# Shaping a minibinder against a bacterial DUF1653 protein

The target is a DUF1653 domain-containing protein from bacteria, and the binder is a 65-residue miniprotein.

Target sequence, possibly a single domain of the protein: MSERPRSASDTTGPTDAAVHPAAPETDVSPGLYEHYKGNRYEVLELARHSETEEWFVVYRALYGDHGVWIRPLGMFAETVDGARVPRFRRVETP

Starting binder: GYPPDGRYNVRFRVRSGSRVWFVTLAVEEFDPARIELTAYRLAQFLLAFAGLPGARLDVESVEPD

A model of the two together, with the target as the first chain:
């Protein structure tokens, strides 16, 4: 089981937010999501392309072979169906 | 006309040494003949920065998003 928080206990270390580029302004964060077609995924982290600086969402399918998926942040966070349905919606876990 | 939104999920089989796993990339490409190339270049770049620059990538499938 992966540890979710790295903890802010060593806030001055180079492995903190300063090692990772400032996160983009987004509501997308690690956790459980449901695709509008019904399948579920776990967002693992956001990653930035080091040359284009484009942001991607790294997530894992919770069905089938549990493969890893990568999608541009904008495509992940968008709405579909004329802005009425999110492509991925956050799902609270018990 | 063209495919409606130009969005595809390209699944790659990734081979590095004896390890095999799968990664799926969502791409936007309006020219159907370029879908695999667009996805392949992105996958190679991401794998290079993940420390696997020599991983072999083979397209397993291409499906509309």
């Amino acid at each position: 089981m992966s540890e979710r928080p790295r903890s802010a206990s060593d806030t001055t270390g180079p492995t903190d937010a300063a090692v990772h580029p400032a996160a983009p302004e987004t509501d997308v964060s690690p956790g459980l999501y449901e695709h509008y077609k019904g399948n579920r995924y776990e967002v693992l982290e956001l990653a930035r392309h080091s040359e284009t600086e484009e942001w991607f969402v790294v997530y894992r399918a919770l069905y089938g072979d549990h493969g890893v998926w990568i999608r541009p942040l904008g495509m992940f966070a968008e709405t579909v169906d004329g802005a009425r349905v999110p492509r991925f919606r956050r799902v609270e876990t018990p | 006309g063209y495919p409606p939104d130009g969005r595809y999920n390209v699944r790659f089989r990734v081979r590095s040494g004896s390890r095999v796993w799968f990664v799926t990339l969502a791409v936007e490409e309006f020219d159907p003949a370029r879908i695999e190339l667009t996805a392949y270049r992105l996958a190679q770049f991401l794998l290079a920065f993940a420390g696997l620059p020599g991983a072999r990538l083979d397209v397993e499938s291409v499906e509309p998003d």

All structures and outcomes here are computational estimates, and none has been measured.

The binder's second strand pairs with a target strand, its Thr24 and Ala26 forming backbone hydrogen bonds along target Val68 and Ile70. Alongside, the binder's helix rests against target His49, Ser50, Glu51, Phe56 and Ile70. Salt bridges join binder Arg7 to target Glu78, binder Arg11 to target Asp65, and the binder's own Asp65 to target Arg71 and Arg87.

Each step changes residues in the best binder so far, the incumbent, and is compared with it.

## The paired strand and its flanks

What does p.Ala26Trp + p.Glu28Phe do? Binder Ala26 bonds to the backbone of target Ile70 and lies against Arg71, while binder Glu28 grazes target Met75. The pair is predicted to be deleterious, and no reliable binding mode emerges. Tryptophan may be too large beside the paired strands, though either change could be responsible.

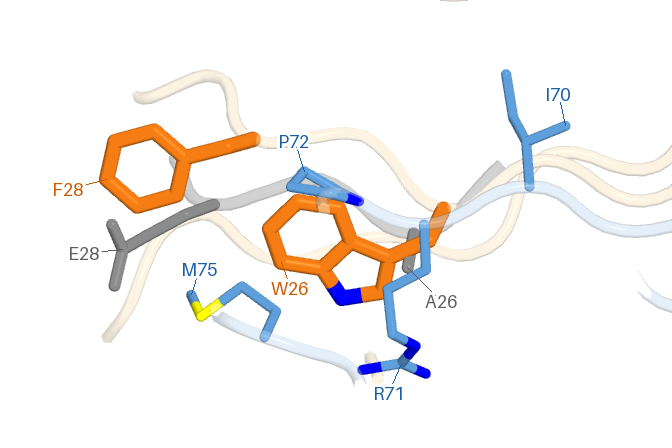
The p.Ala26Trp + p.Glu28Phe changes, with old side chains gray, new ones orange, and target Ile70, Arg71, Pro72 and Met75 blue. The close-ups each come from a single predicted structure, whose polar contacts are dashed; a bond that most other predictions lack is treated as absent in the text.

How does p.Arg7Glu + p.Glu28Tyr fare? Binder Arg7 bridges to target Glu78 and leans on Met75, which binder Glu28 only brushes. This variant ranks lower and cannot be placed with confidence. A plausible cause is that glutamate at position 7 turns attraction to target Glu78 into repulsion.

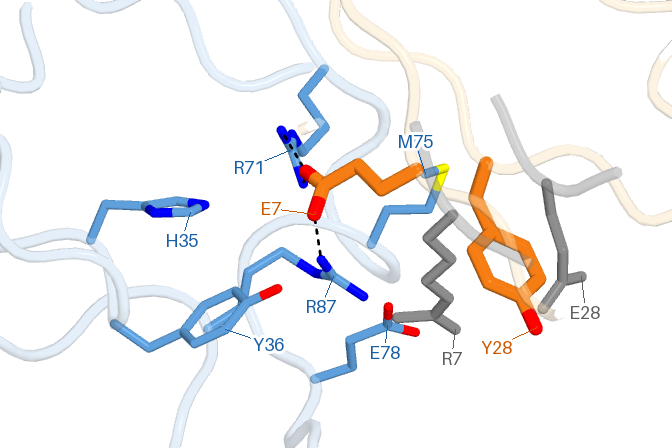
The p.Arg7Glu + p.Glu28Tyr changes near target Met75, Glu78 and Arg87.

What follows from p.Ala26Asp + p.Phe49His? Binder Ala26 sits against target Arg71, and binder Phe49 against target Ser50. The combination is computed to be unfavorable, so the starting design stays. With no dependable complex to inspect, one guess is that partly burying an aspartate costs more than the nearby arginine repays.

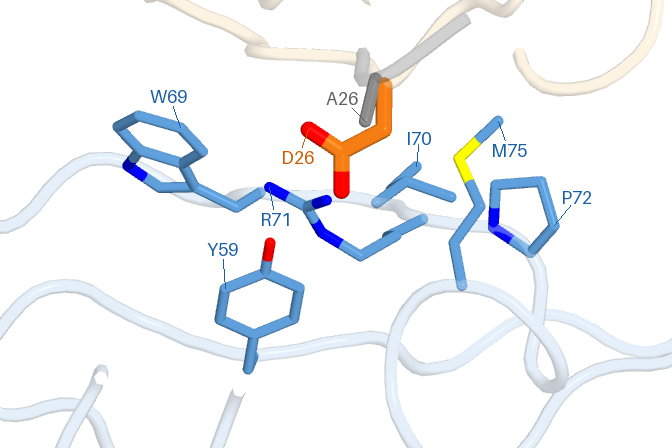
The p.Ala26Asp change, overlaid on the incumbent's pose, with target Trp69, Ile70 and Arg71.

Where does p.Phe22Tyr + p.Ala26Val + p.Glu28Leu rank? Binder Phe22 skims target Asp65, Gly67 and Val68, binder Ala26 meets target Ile70 and Arg71, and binder Glu28 hardly reaches target Met75. The variant ranks far higher and becomes the incumbent.

Tyr22 makes a backbone hydrogen bond with target Val68, which binder Val23 now also touches. Val26 adds contact with target Trp69, while Leu28 remains peripheral. Valine favors strand conformations, and the longer strand pairing may help, but no single change can be credited.

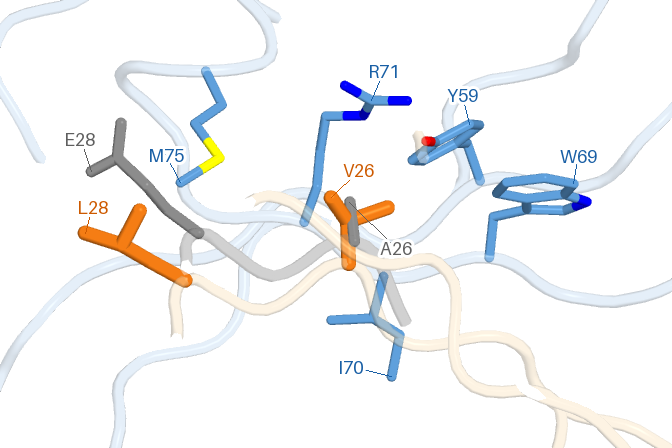
The p.Ala26Val + p.Glu28Leu changes beside target Trp69, Ile70, Arg71 and Met75.

What is the effect of p.Val23Leu + p.Ala50Ser? Binder Val23 nestles against target Val68 and Ile70, whereas binder Ala50 has no consistent partner. The step is predicted to be beneficial, and both changes carry forward.

Leu23 touches the same residues, and binder Ser50 makes no steady contact. Binder Trp21 now reaches target Val68 and Tyr22 rests on target Asp65, although binder Phe49 loses contact with target Ala47. Leucine may fill the hydrophobic patch better and settle the neighboring strand.

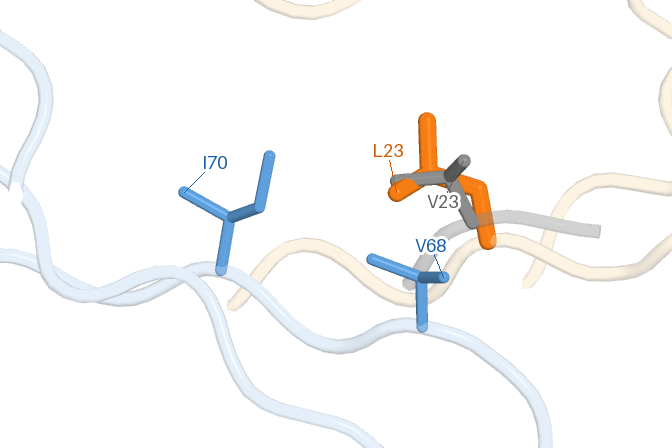
The p.Val23Leu change with target Val68 and Ile70.

How does the interface take p.Arg11Tyr + p.Val26Ile? Binder Arg11 pairs with target Asp65, and binder Val26 fits against target Trp69 and Arg71. The result is computed to be strongly unfavorable, with no trustworthy bound arrangement. Tyrosine cannot form the salt bridge, and isoleucine may crowd its site.

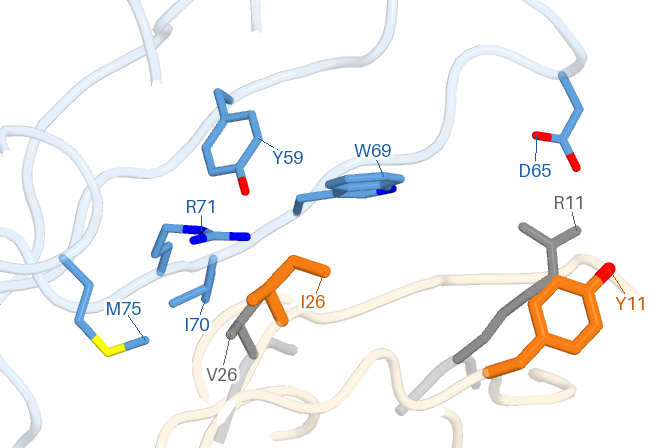
The p.Arg11Tyr + p.Val26Ile changes with target Asp65, Trp69 and Arg71.

What happens with p.Arg7Tyr + p.Tyr22Asn? Binder Arg7 engages target Glu78 and Met75 but lies near the like charges of target Arg71 and Arg87. Binder Tyr22 contacts target Asp65 and the Val68 backbone. The variant ranks far lower, and its placement is uncertain. Losing the salt bridge or the ring at position 22 may outweigh any relief from repulsion.

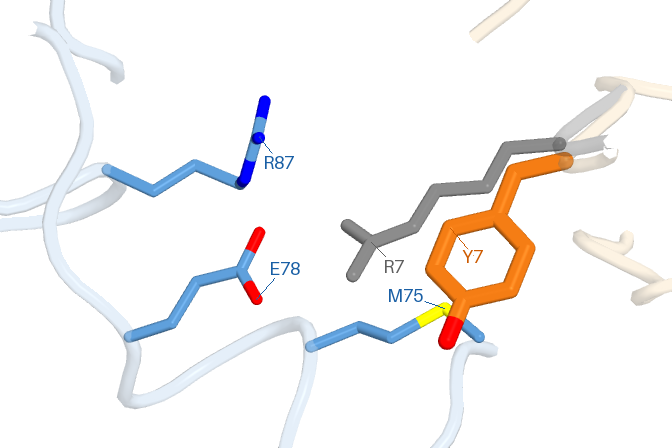
The p.Arg7Tyr change, overlaid on the incumbent's pose, with target Met75, Glu78 and Arg87.

How does p.Leu23Phe + p.Thr24Leu + p.Asp65Tyr compare? Binder Leu23 covers target Val68 and Ile70, and binder Thr24 bonds to their backbones while touching target Trp69. The binder's Asp65 pairs with target Arg71. These changes are predicted to be strongly deleterious, and no convincing complex forms in the model. Extra bulk could disturb the central strand pairing, and a salt bridge is removed as well.

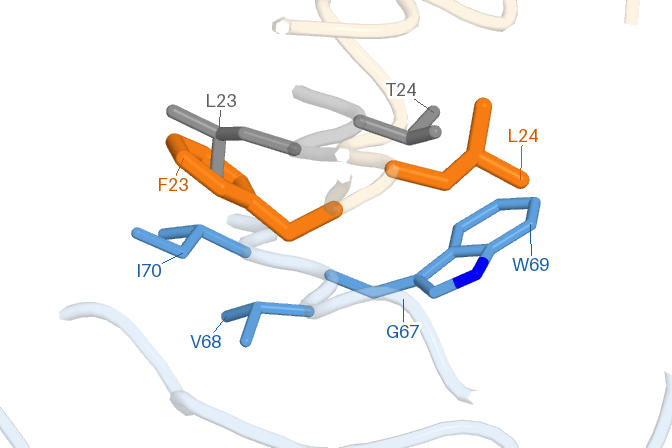
The p.Leu23Phe + p.Thr24Leu changes, overlaid on the incumbent's pose, with target Val68, Trp69 and Ile70.

And what of p.Leu23Val + p.Thr24Met, at the same binder positions facing target Val68, Trp69 and Ile70? It ranks far lower, without a reliable binding mode. Since earlier incumbents accommodate Val23, suspicion falls on Met24. Threonine's short, branched side chain probably suits the strand and the space beside target Trp69 better.

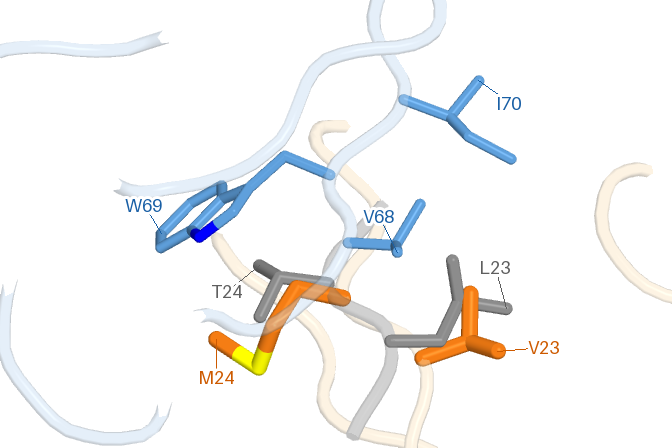
The p.Leu23Val + p.Thr24Met changes with target Val68, Trp69 and Ile70.

## The helix face and the adjoining sheet

What comes of p.Tyr22Phe + p.Phe49Arg? Binder Tyr22 lies on target Asp65 and bonds to the Val68 backbone, while binder Phe49 by now has no steady partner. The pair is computed to be favorable and gives the new incumbent.

Phe22 preserves those contacts, suggesting that the hydroxyl is dispensable. Arg49 only brushes target Ala47 and Arg48. A polar residue may suit this edge, but the contacts do not clearly explain the gain.

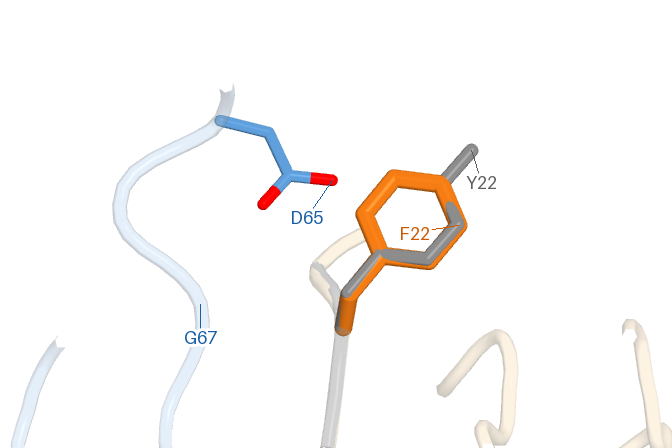
The p.Tyr22Phe change beside target Asp65 and Gly67.

How does p.Arg7Lys + p.Arg11Tyr + p.Leu42Gln perform? The binder's Arg7 and Arg11 bridge to target Glu78 and Asp65 respectively, and its Leu42 presses on target Phe56. The variant ranks far lower and has no well-defined pose. Lysine keeps the charge at position 7, but the other changes remove a charge and make a hydrophobic contact polar. Any of the three could contribute.

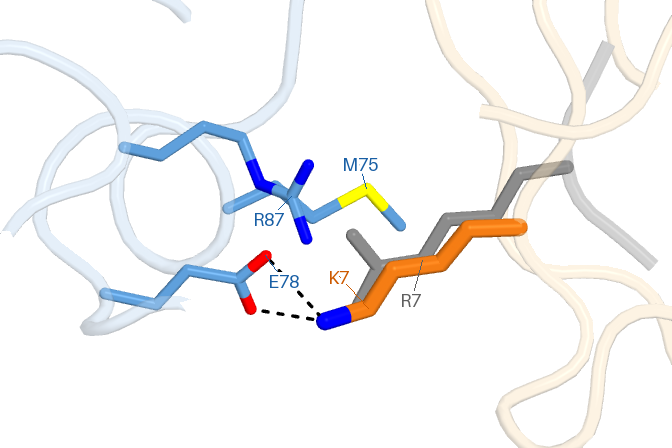
The p.Arg7Lys change with target Met75, Glu78 and Arg87.

Does p.Leu25Ala + p.Val26Ala alter the ranking? Binder Leu25 touches target Ile70, and the side chain of binder Val26 meets target Trp69 and Arg71. The step is predicted to be roughly neutral, so the incumbent stays.

Ala25 scarcely reaches target Ile70, and binder Leu23 loses it too. Ala26 gives up target Trp69 but keeps its backbone bond. Binder Leu42 and Phe45 now contact target Ile70, so the helix may compensate for the smaller strand residues.

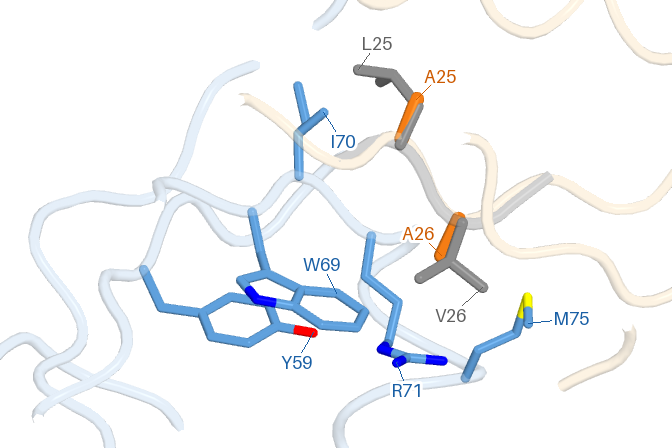
The p.Leu25Ala + p.Val26Ala changes with target Trp69, Ile70 and Arg71.

What does p.Arg7Ile + p.Phe22His bring? Binder Arg7 contacts target Met75 and Glu78, and binder Phe22 contacts target Asp65 and Val68. The combination is computed to be strongly unfavorable.

Ile7 still touches target Met75 but forms no salt bridge. His22 keeps the backbone bond and hydrogen-bonds to target Asp65, while binder Phe45 loses target Glu51. The missing bridge is a likely cause, though replacing the phenyl ring may also matter.

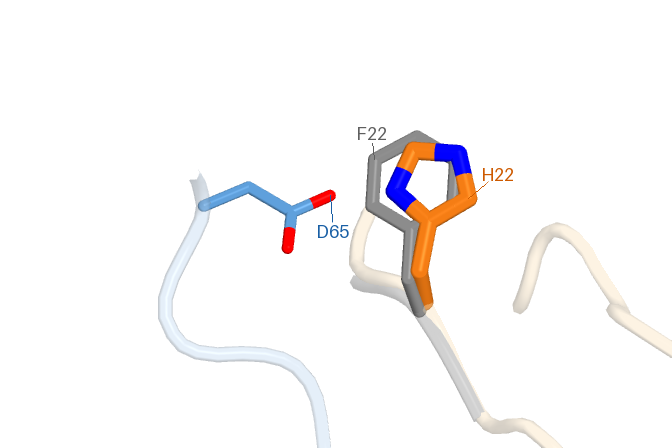
The p.Phe22His change beside target Asp65.

Where does p.Phe22Arg + p.Val26Met land? Binder Phe22 rests on target Asp65, and binder Val26 on target Trp69 and Arg71. It ranks far lower, with no credible bound structure. Arginine could in principle pair with the aspartate, but the lost ring or the long methionine may cost more.

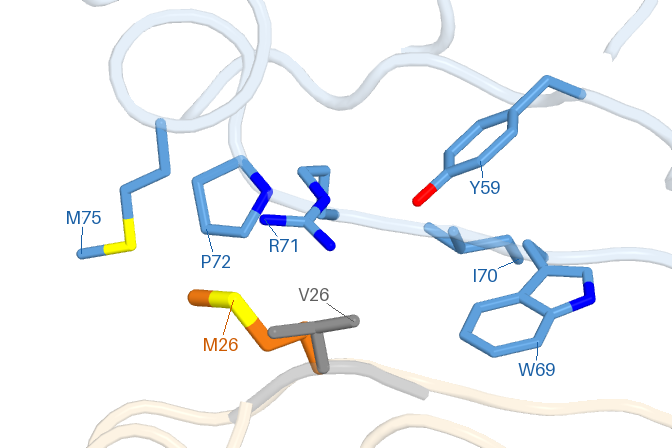
The p.Val26Met change among target Tyr59, Trp69, Arg71 and Met75.

What results from p.Leu28Glu + p.Arg49Gln? Binder Leu28 only grazes target Met75, as binder Arg49 does target Ala47 and Arg48. The step is predicted to be beneficial, and both changes are kept.

Gln49 hydrogen-bonds to the backbone of target Arg48 and Ser50 and to the Ser50 side chain. Binder Leu46 gains target His49 and Phe56, and Val26 gains target Met75. Because Glu28 has no steady contact, the likelier contributor is glutamine, whose neutral amide can both donate and accept hydrogen bonds.

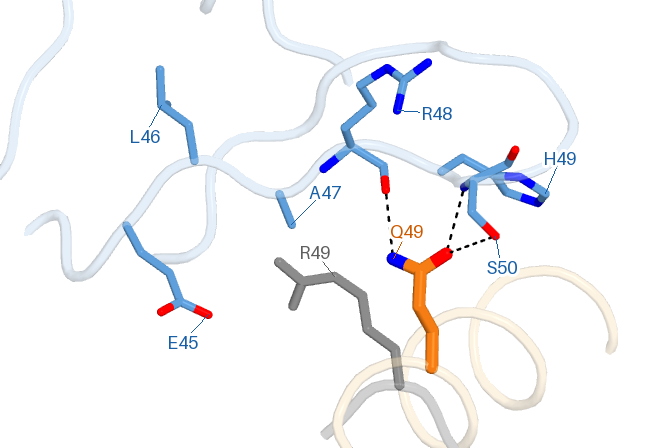
The p.Arg49Gln change with target Ala47, Arg48, His49 and Ser50.

How does the helix respond to p.Leu42Phe + p.Phe45Tyr? Binder Leu42 meets target Phe56, and binder Phe45 lies against target His49 and Glu51. The variant ranks lower and is set aside.

Phe42 adds contact with target His49, and Tyr45 adds a hydrogen bond to target Ser50. However, binder Leu46 loses target His49 and Phe56. The larger side chains may gain their contacts at this neighbor's expense.

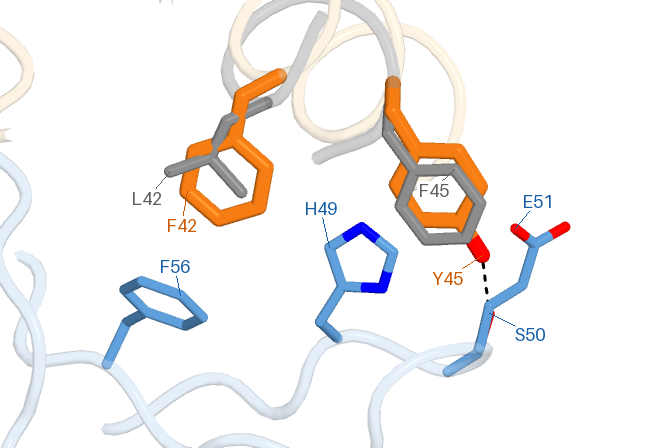
The p.Leu42Phe + p.Phe45Tyr changes with target His49, Ser50, Glu51 and Phe56.

## The whole interface

The best design carries p.Val23Leu + p.Ala26Val + p.Phe49Gln + p.Ala50Ser, with positions 22 and 28 back at their starting residues. It ranks far higher than the start, and its interface is predicted with confidence.

Final binder: GYPPDGRYNVRFRVRSGSRVWFLTLVVEEFDPARIELTAYRLAQFLLAQSGLPGARLDVESVEPD

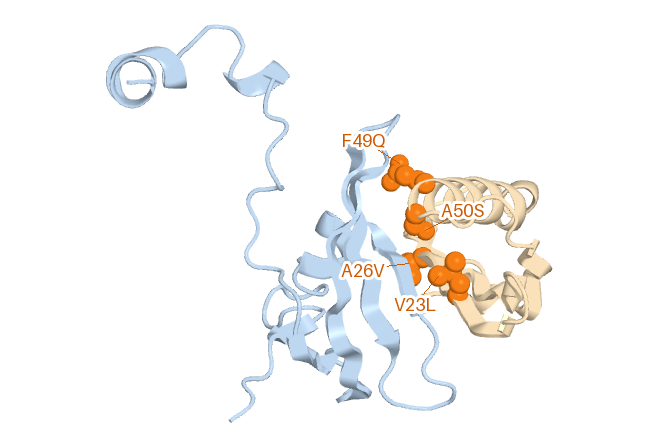
The final complex, with the target pale blue, the binder pale orange, and side chains that differ from the start as orange spheres.

The predictions favor a binder strand paired with the backbone of target Val68 and Ile70. Along it, they prefer phenylalanine or tyrosine at 22, leucine at 23, threonine at 24, and a small nonpolar residue, valine or alanine, at 26. Arginines at binder positions 7 and 11 complement target Glu78 and Asp65, and the binder's terminal aspartate complements target Arg71. On the helix, binder Leu42, Phe45 and Leu46 cover the patch around target His49 and Phe56, while glutamine at 49 supplies hydrogen bonds at its edge.

The predictions disfavor variants that replace either of those arginines, enlarge position 24, put a charged residue or one larger than valine at 26, or enlarge positions 42 and 45 together. Because every step combines changes, each preference at a single position remains an inference.